# A nanobody against Hymenolepididae NADH dehydrogenase subunit NDUFA2

A tyrosine on a helix near the C-terminus marked this site on NADH dehydrogenase [ubiquinone] 1 alpha subcomplex subunit 2 from Hymenolepididae. The binder was a nanobody, numbered here sequentially along its chain.

Target: MSSLPRLSGVKELRFLFSPVNASSAGLREFISKNYGGLKNINPNVQFMIREANNSPARIYARYAFGKEHMVSADGCSSTDILKKFYELNSV

Starting nanobody: QVQLVESGGGLVQAEGSLRLSCLVSGDVDDMILMGWYRQAPGKQREFVARIFDDDDTKYADSVRGRFTISKDNSKKTLYLQMGSLQPEDTAVYYCRLVDYDPYWGQGTQVTVSS

Co-folded model of the target and the binder:
Amino acid sequence: MSSLPRLSGVKELRFLFSPVNASSAGLREFISKNYGGLKNINPNVQFMIREANNSPARIYARYAFGKEHMVSADGCSSTDILKKFYELNSV
Amino acid sequence: QVQLVESGGGLVQAEGSLRLSCLVSGDVDDMILMGWYRQAPGKQREFVARIFDDDDTKYADSVRGRFTISKDNSKKTLYLQMGSLQPEDTAVYYCRLVDYDPYWGQGTQVTVSS
């Protein structure tokens, strides 16, 4: 599984993670490898990246009508995070 | 053009069983993520189950232990085996495929009588 999904229905993505903690390493790697590709195939999605000391790794997706979904990425590998991204089309 | 066609829905008595099928047709290279969703009258569509191409599965809490998702890659078919059906399982059930783009089926009605 190497391709990035189109995110139908998602209006905004927020990434929250620690710049240094090991539990955020997978999300940092995912973003480093895939942010450009995700932006290219999802040009209408607003992307926000926020670093915070001691923050667990999280992804927040906002949909129509203010609906929001949080996905934990803490302690996850970059591959696990890609699967979670595919699942955002399931919300 | 990719199409998803659900079948196997119908009327069944409580505690009964049904098996839903979803046939994927068209030019699909990889079936990365497939799943089942349902929508009861007056409610929002909700997640039921999903399966990744490596057979990693997940279920909604309300169906865990009663429903089984599976696939047959050679037939391009997704299945949902539904057991111990209850009236609250009544809904239109939709198949979903996420390959590169997301796709939805047209839905199949499941009605569980008390």

All structures and outcomes came from comparing computed models, and none was measured.

That tyrosine, target Tyr86, initially lay against binder Ile32, Leu33, Phe52 and Val98. Nearby, target Lys83 paired with binder Asp54 and Asp56, and target Glu87 with binder Arg50. CDR3 ran alongside Arg6 in the target's N-terminal loop.

## CDR2 near the target's N-terminus

With valine in place of binder Asp53, the target was predicted to be held more weakly. The aspartate had only grazed target Met1, yet the mutant could not be placed reliably. So faint a contact did not explain the loss.

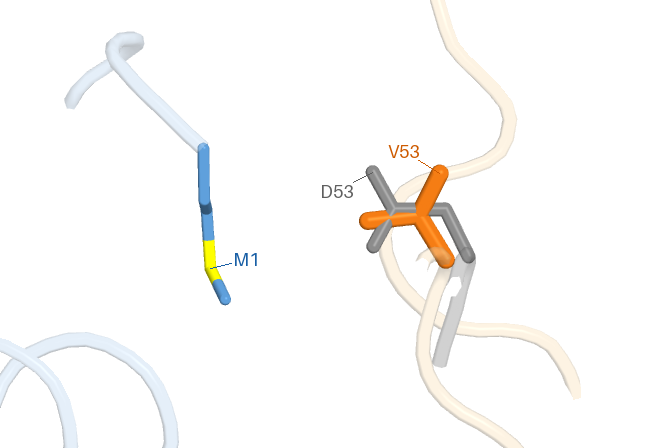
Valine in place of Asp53 near target Met1, with the old side chain gray, the new one orange and target residues blue. These views use one predicted model apiece and draw its polar contacts as dashes; the text counts only contacts that most of the models share.

## CDR3 along the N-terminal loop

Arginine in place of Tyr100 favored binding in the model, and this mutant became the working design. The tyrosine had rested on target Arg6. The arginine kept the main-chain hydrogen bond to Arg6 but lay against target Ser3 and Ile41, perhaps helped by its long, flexible stem. Elsewhere, binder Lys58 gained a salt bridge to Glu87, Asp56 packed against Lys83, and Tyr37 traded a hydrogen bond to Ser90 for one to the Asn89 backbone.

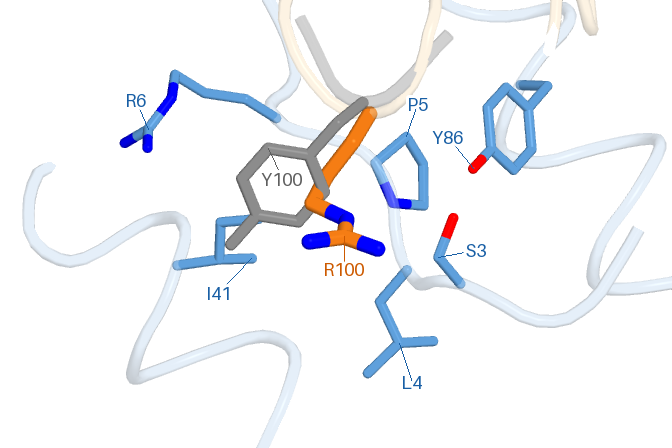
Arginine in place of Tyr100, with target Ser3, Arg6 and Ile41.

Incorporating glutamine in place of Asp99 sharply reduced predicted affinity. The aspartate had no lasting target contact, so no broken interaction accounted for the mutant's uncertain pose.

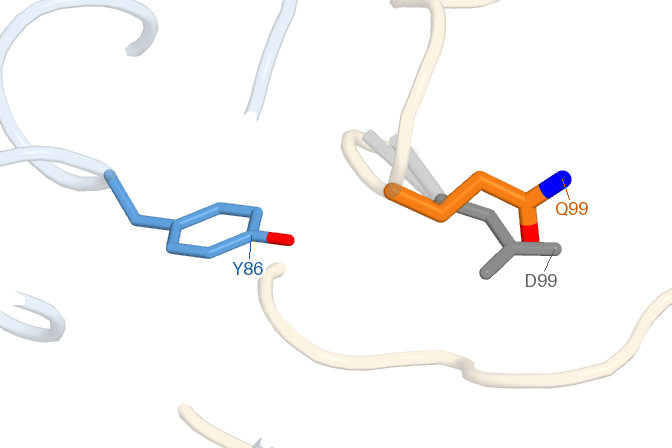
Glutamine in place of Asp99, with target Tyr86.

For this binder, combining glutamine in place of Val98, asparagine in place of Asp99, tyrosine in place of Arg100 and phenylalanine in place of Asp101 greatly hindered predicted binding. No reliable pose emerged. The original residues had covered target Tyr86, Asn89, Ser3 and Ile41 and supplied a salt bridge to Arg6, but no single substitution could be blamed.

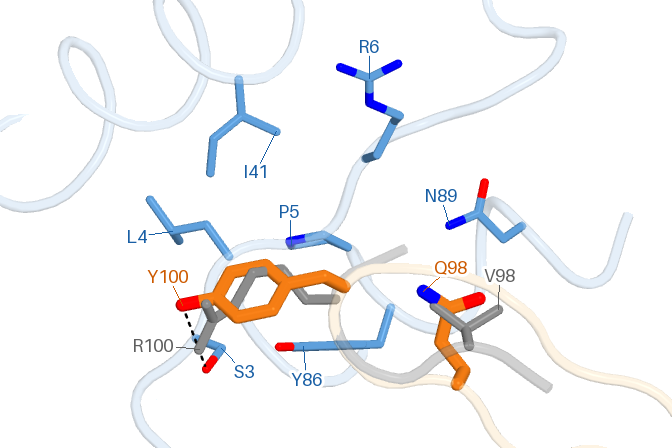
Tyrosine in place of Arg100 and glutamine in place of Val98, with target Arg6, Tyr86 and Asn89.

With glutamine in place of Pro102, the target was expected to be held about as tightly. The proline had leaned on target Arg6 and Ser8, whereas the glutamine merely brushed Ser8 and Asn89. The contacts recently gained by binder Tyr37, Asp56 and Lys58 disappeared, and Arg100 approached the like charge of Arg6. The working design kept its proline.

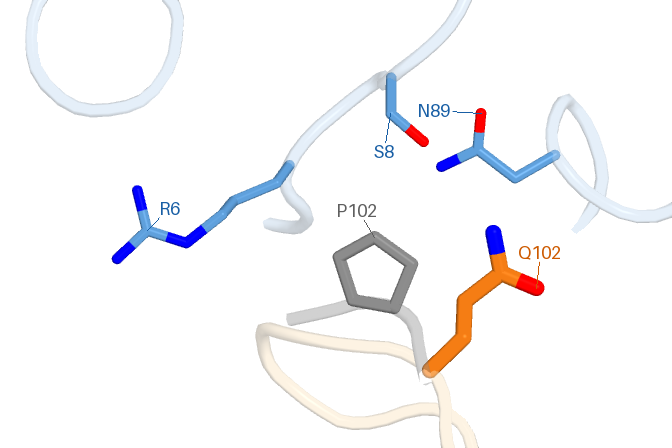
Glutamine in place of Pro102, with target Arg6, Ser8 and Asn89.

Phenylalanine in place of Arg100 disfavored binding in the model and left the pose uncertain. As the earlier tyrosine had also suggested, a rigid ring may have suited the surface at target Ser3 and Ile41 less well than arginine did.

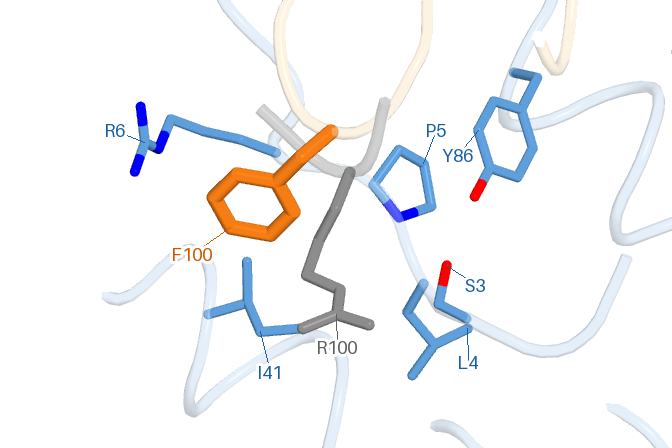
Phenylalanine in place of Arg100, with target Ser3, Arg6 and Ile41.

Incorporating methionine in place of Val98 reduced predicted affinity. The compact valine had fitted against target Tyr86 and Asn89, and the mutant found no convincing placement. A longer hydrophobic chain apparently offered no advantage beside the polar asparagine.

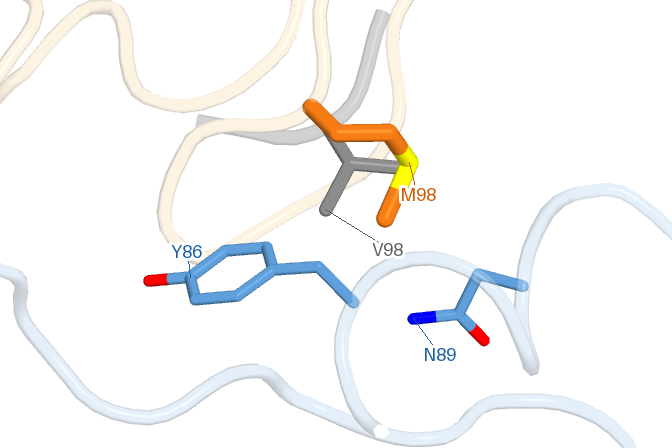
Methionine in place of Val98, with target Tyr86 and Asn89.

Aspartate in place of Arg100 hindered predicted binding. It preserved the main-chain bond to target Arg6 and hydrogen-bonded to Ser3, but no longer reached Ile41. Binder Asp101 settled against Arg6, while Asp56 lost its packing on Lys83. An acid might seem the natural neighbor for Arg6, but this one formed no salt bridge and was probably too short to replace the arginine's packing.

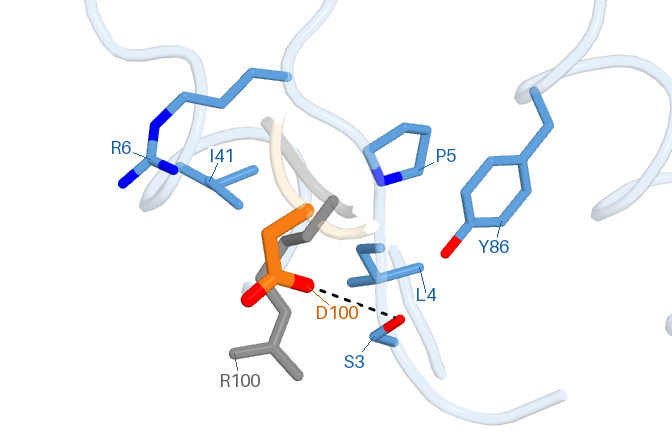
Aspartate in place of Arg100, with target Ser3, Arg6 and Ile41.

## The Tyr86 patch and its charged surroundings

With leucine in place of Ile32, serine in place of Leu33, threonine in place of Asp53 and serine in place of Asp101, the target was predicted to be held far more weakly. The two CDR1 residues had covered target Tyr86, Ile32 and Asp53 had touched Met1, and Asp101 had paired with Arg6. Lost hydrophobic cover and a lost charge could both have contributed to the unresolved pose.

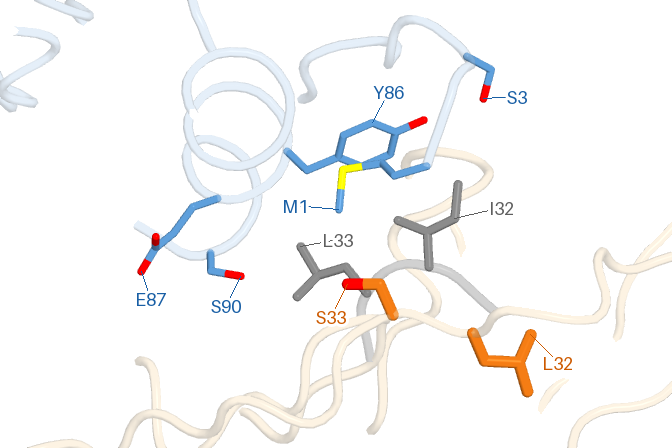
Serine in place of Leu33 and leucine in place of Ile32, laid onto the earlier pose, with target Met1 and Tyr86.

Tyrosine in place of Asp101 strongly disfavored binding in the model, with no dependable pose. This mutant changed only the partner of target Arg6, suggesting that the salt bridge mattered and that a neutral ring could not stand in for it.

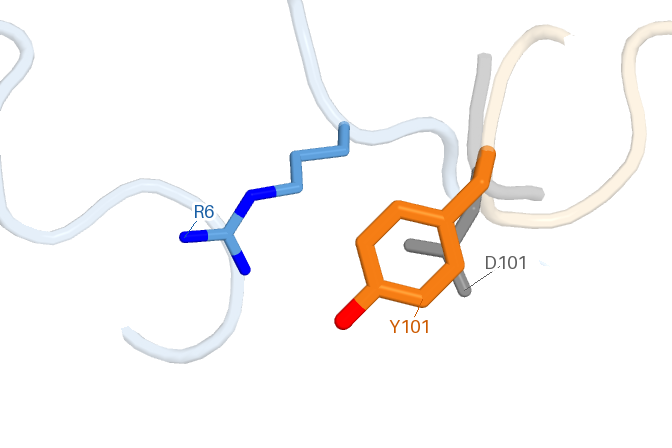
Tyrosine in place of Asp101, with target Arg6.

Incorporating isoleucine in place of Leu33 greatly reduced predicted affinity. The leucine had sat against target Tyr86, but its isomer gave no settled complex. Branching closer to the backbone may have spoiled the fit or the shape of CDR1.

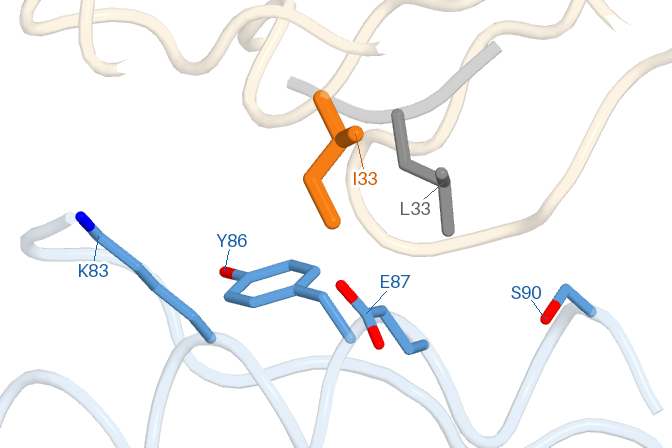
Isoleucine in place of Leu33, with target Tyr86 and Glu87.

For this binder, glutamate in place of Asp54 severely hindered predicted binding. The aspartate had formed a salt bridge with target Lys83, and the mutant's pose was uncertain despite the conserved charge. The extra methylene may have misplaced the carboxylate or disturbed the CDR2 turn.

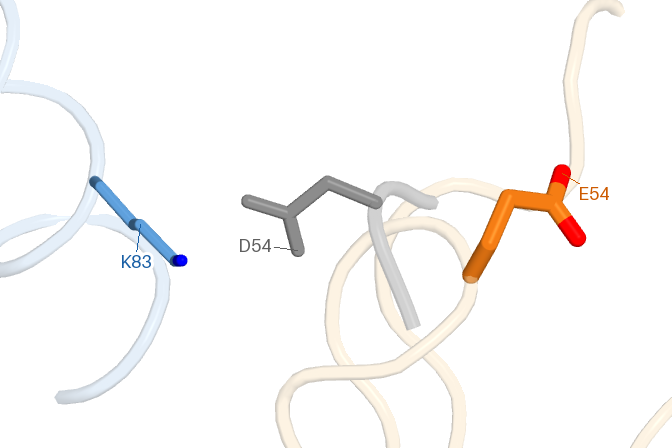
Glutamate in place of Asp54, laid onto the earlier pose, with target Lys83.

## CDR2 and CDR3 across the loop and helix

With leucine in place of Arg100, the target was expected to be held much more weakly, and no trustworthy pose remained. Hydrophobicity alone evidently could not reproduce the arginine's fit against target Ser3 and Ile41, which may have needed both reach and a polar tip.

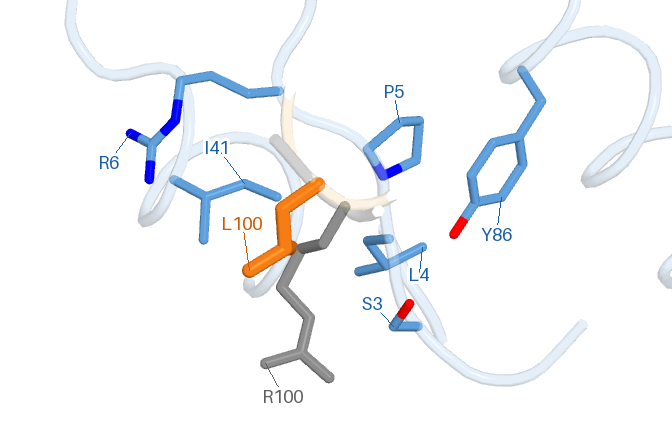
Leucine in place of Arg100, with target Ser3, Arg6 and Ile41.

Together, tryptophan in place of Asp53, isoleucine in place of Thr57, glutamine in place of Val98 and glutamine in place of Asp99 favored binding in the model, and all four entered the working design. Where Asp53 had grazed Met1, the broad indole lay against target Thr79 and Lys83. Gln98 kept the valine's contacts with Tyr86 and Asn89 and added a hydrogen bond to Asn89. Gln99 skimmed Pro5 and Tyr86, while position 57 still made no persistent contact.

Binder Tyr37 lost its bonds to the target backbone, Asp56 lost its packing on Lys83, and Arg100 drew near Arg6. Trp53 and Gln98 were plausible sources of the gain, but neither was tested alone. Gln99 had been very damaging by itself, so its effect appeared to depend on context.

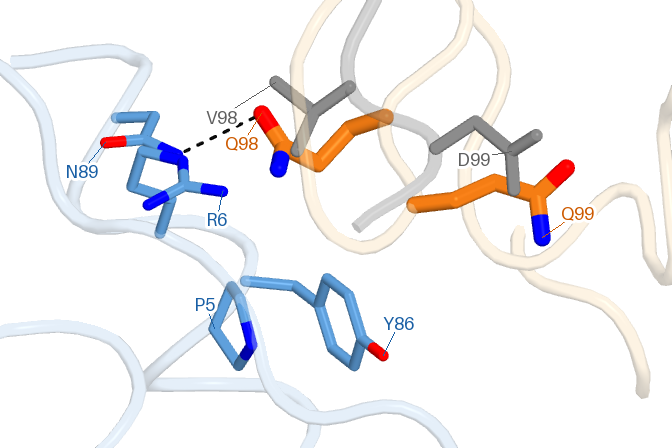
Glutamines in place of Val98 and Asp99, with target Pro5, Tyr86 and Asn89.

Incorporating glutamate in place of Phe52 sharply reduced predicted affinity and left the pose undefined. The ring had spanned target Lys83, Tyr86 and Glu87. Glutamate removed that nonpolar surface and probably brought a repelling charge close to Glu87.

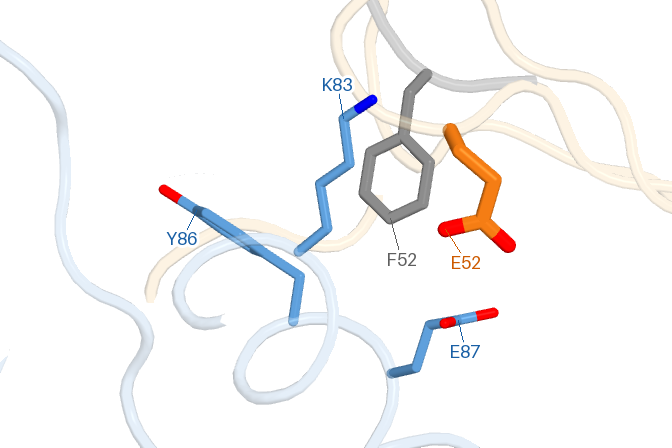
Glutamate in place of Phe52, laid onto the earlier pose, with target Lys83, Tyr86 and Glu87.

In this working design, glutamine in place of Pro102 greatly helped predicted binding and was carried forward. The proline had by now no stable target contact, whereas the glutamine hydrogen-bonded to target Ser8, although binder Gln98 lost its packing on Asn89. The same substitution had been neutral earlier. The intervening changes may have positioned CDR3 so that the amide could reach the serine.

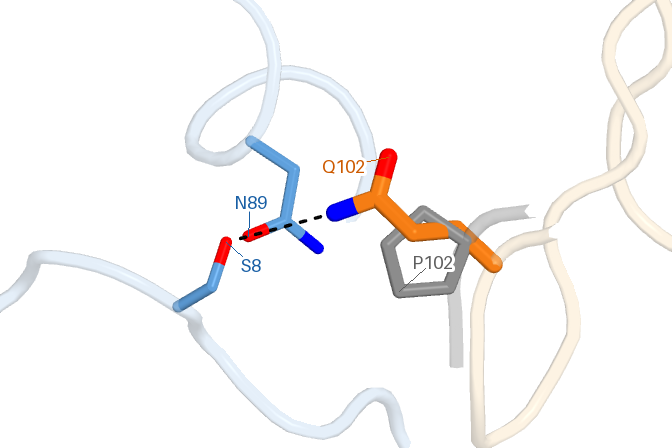
Glutamine in place of Pro102, with target Ser8 and Asn89.

## The assembled interface

That mutant was the best overall, carrying Trp53, Ile57, Gln98, Gln99, Arg100 and Gln102. It was predicted to bind far better than the starting nanobody, with moderate confidence in the modelled interface.

Final nanobody: QVQLVESGGGLVQAEGSLRLSCLVSGDVDDMILMGWYRQAPGKQREFVARIFWDDDIKYADSVRGRFTISKDNSKKTLYLQMGSLQPEDTAVYYCRLQQRDQYWGQGTQVTVSS

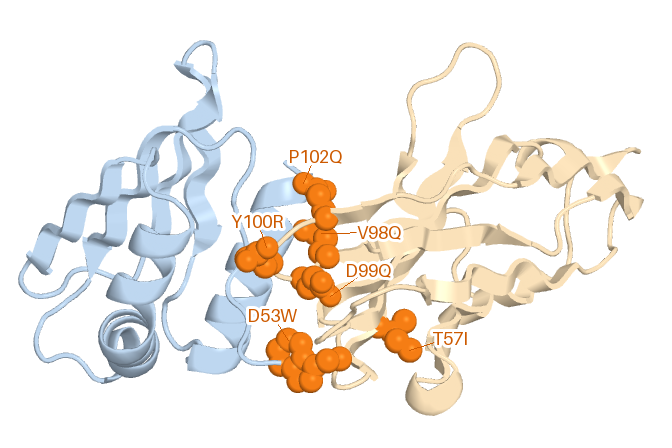
The final complex, with the target pale blue, the binder pale orange and side chains that differ from the start as orange spheres.

The predictions favored nonpolar cover for target Tyr86 from binder Ile32 and Phe52, with leucine retained at 33 and tryptophan at 53 spanning Met1, Thr79 and Lys83. Around this patch they favored complementary charges: Asp54 and Asp56 for target Lys83, Arg50 for Glu87, and Asp101 for Arg6.

At the edges, the preferred design used hydrogen bonds, from binder Asp30 to the Met1 backbone, Arg96 to Asn89 and Ser90, Gln98 to Asn89, and Gln102 to Ser8. Position 100 bonded to Arg6 through its main chain, and arginine did best there despite the like charge.

The models argued against an acid at 52, valine at 53, methionine at 98, a ring, leucine or aspartate at 100, and losing the acid at 101. Even conservative swaps at 33 and 54 were costly. The glutamines at 98, 99 and 102 were favored only in the company of the other substitutions.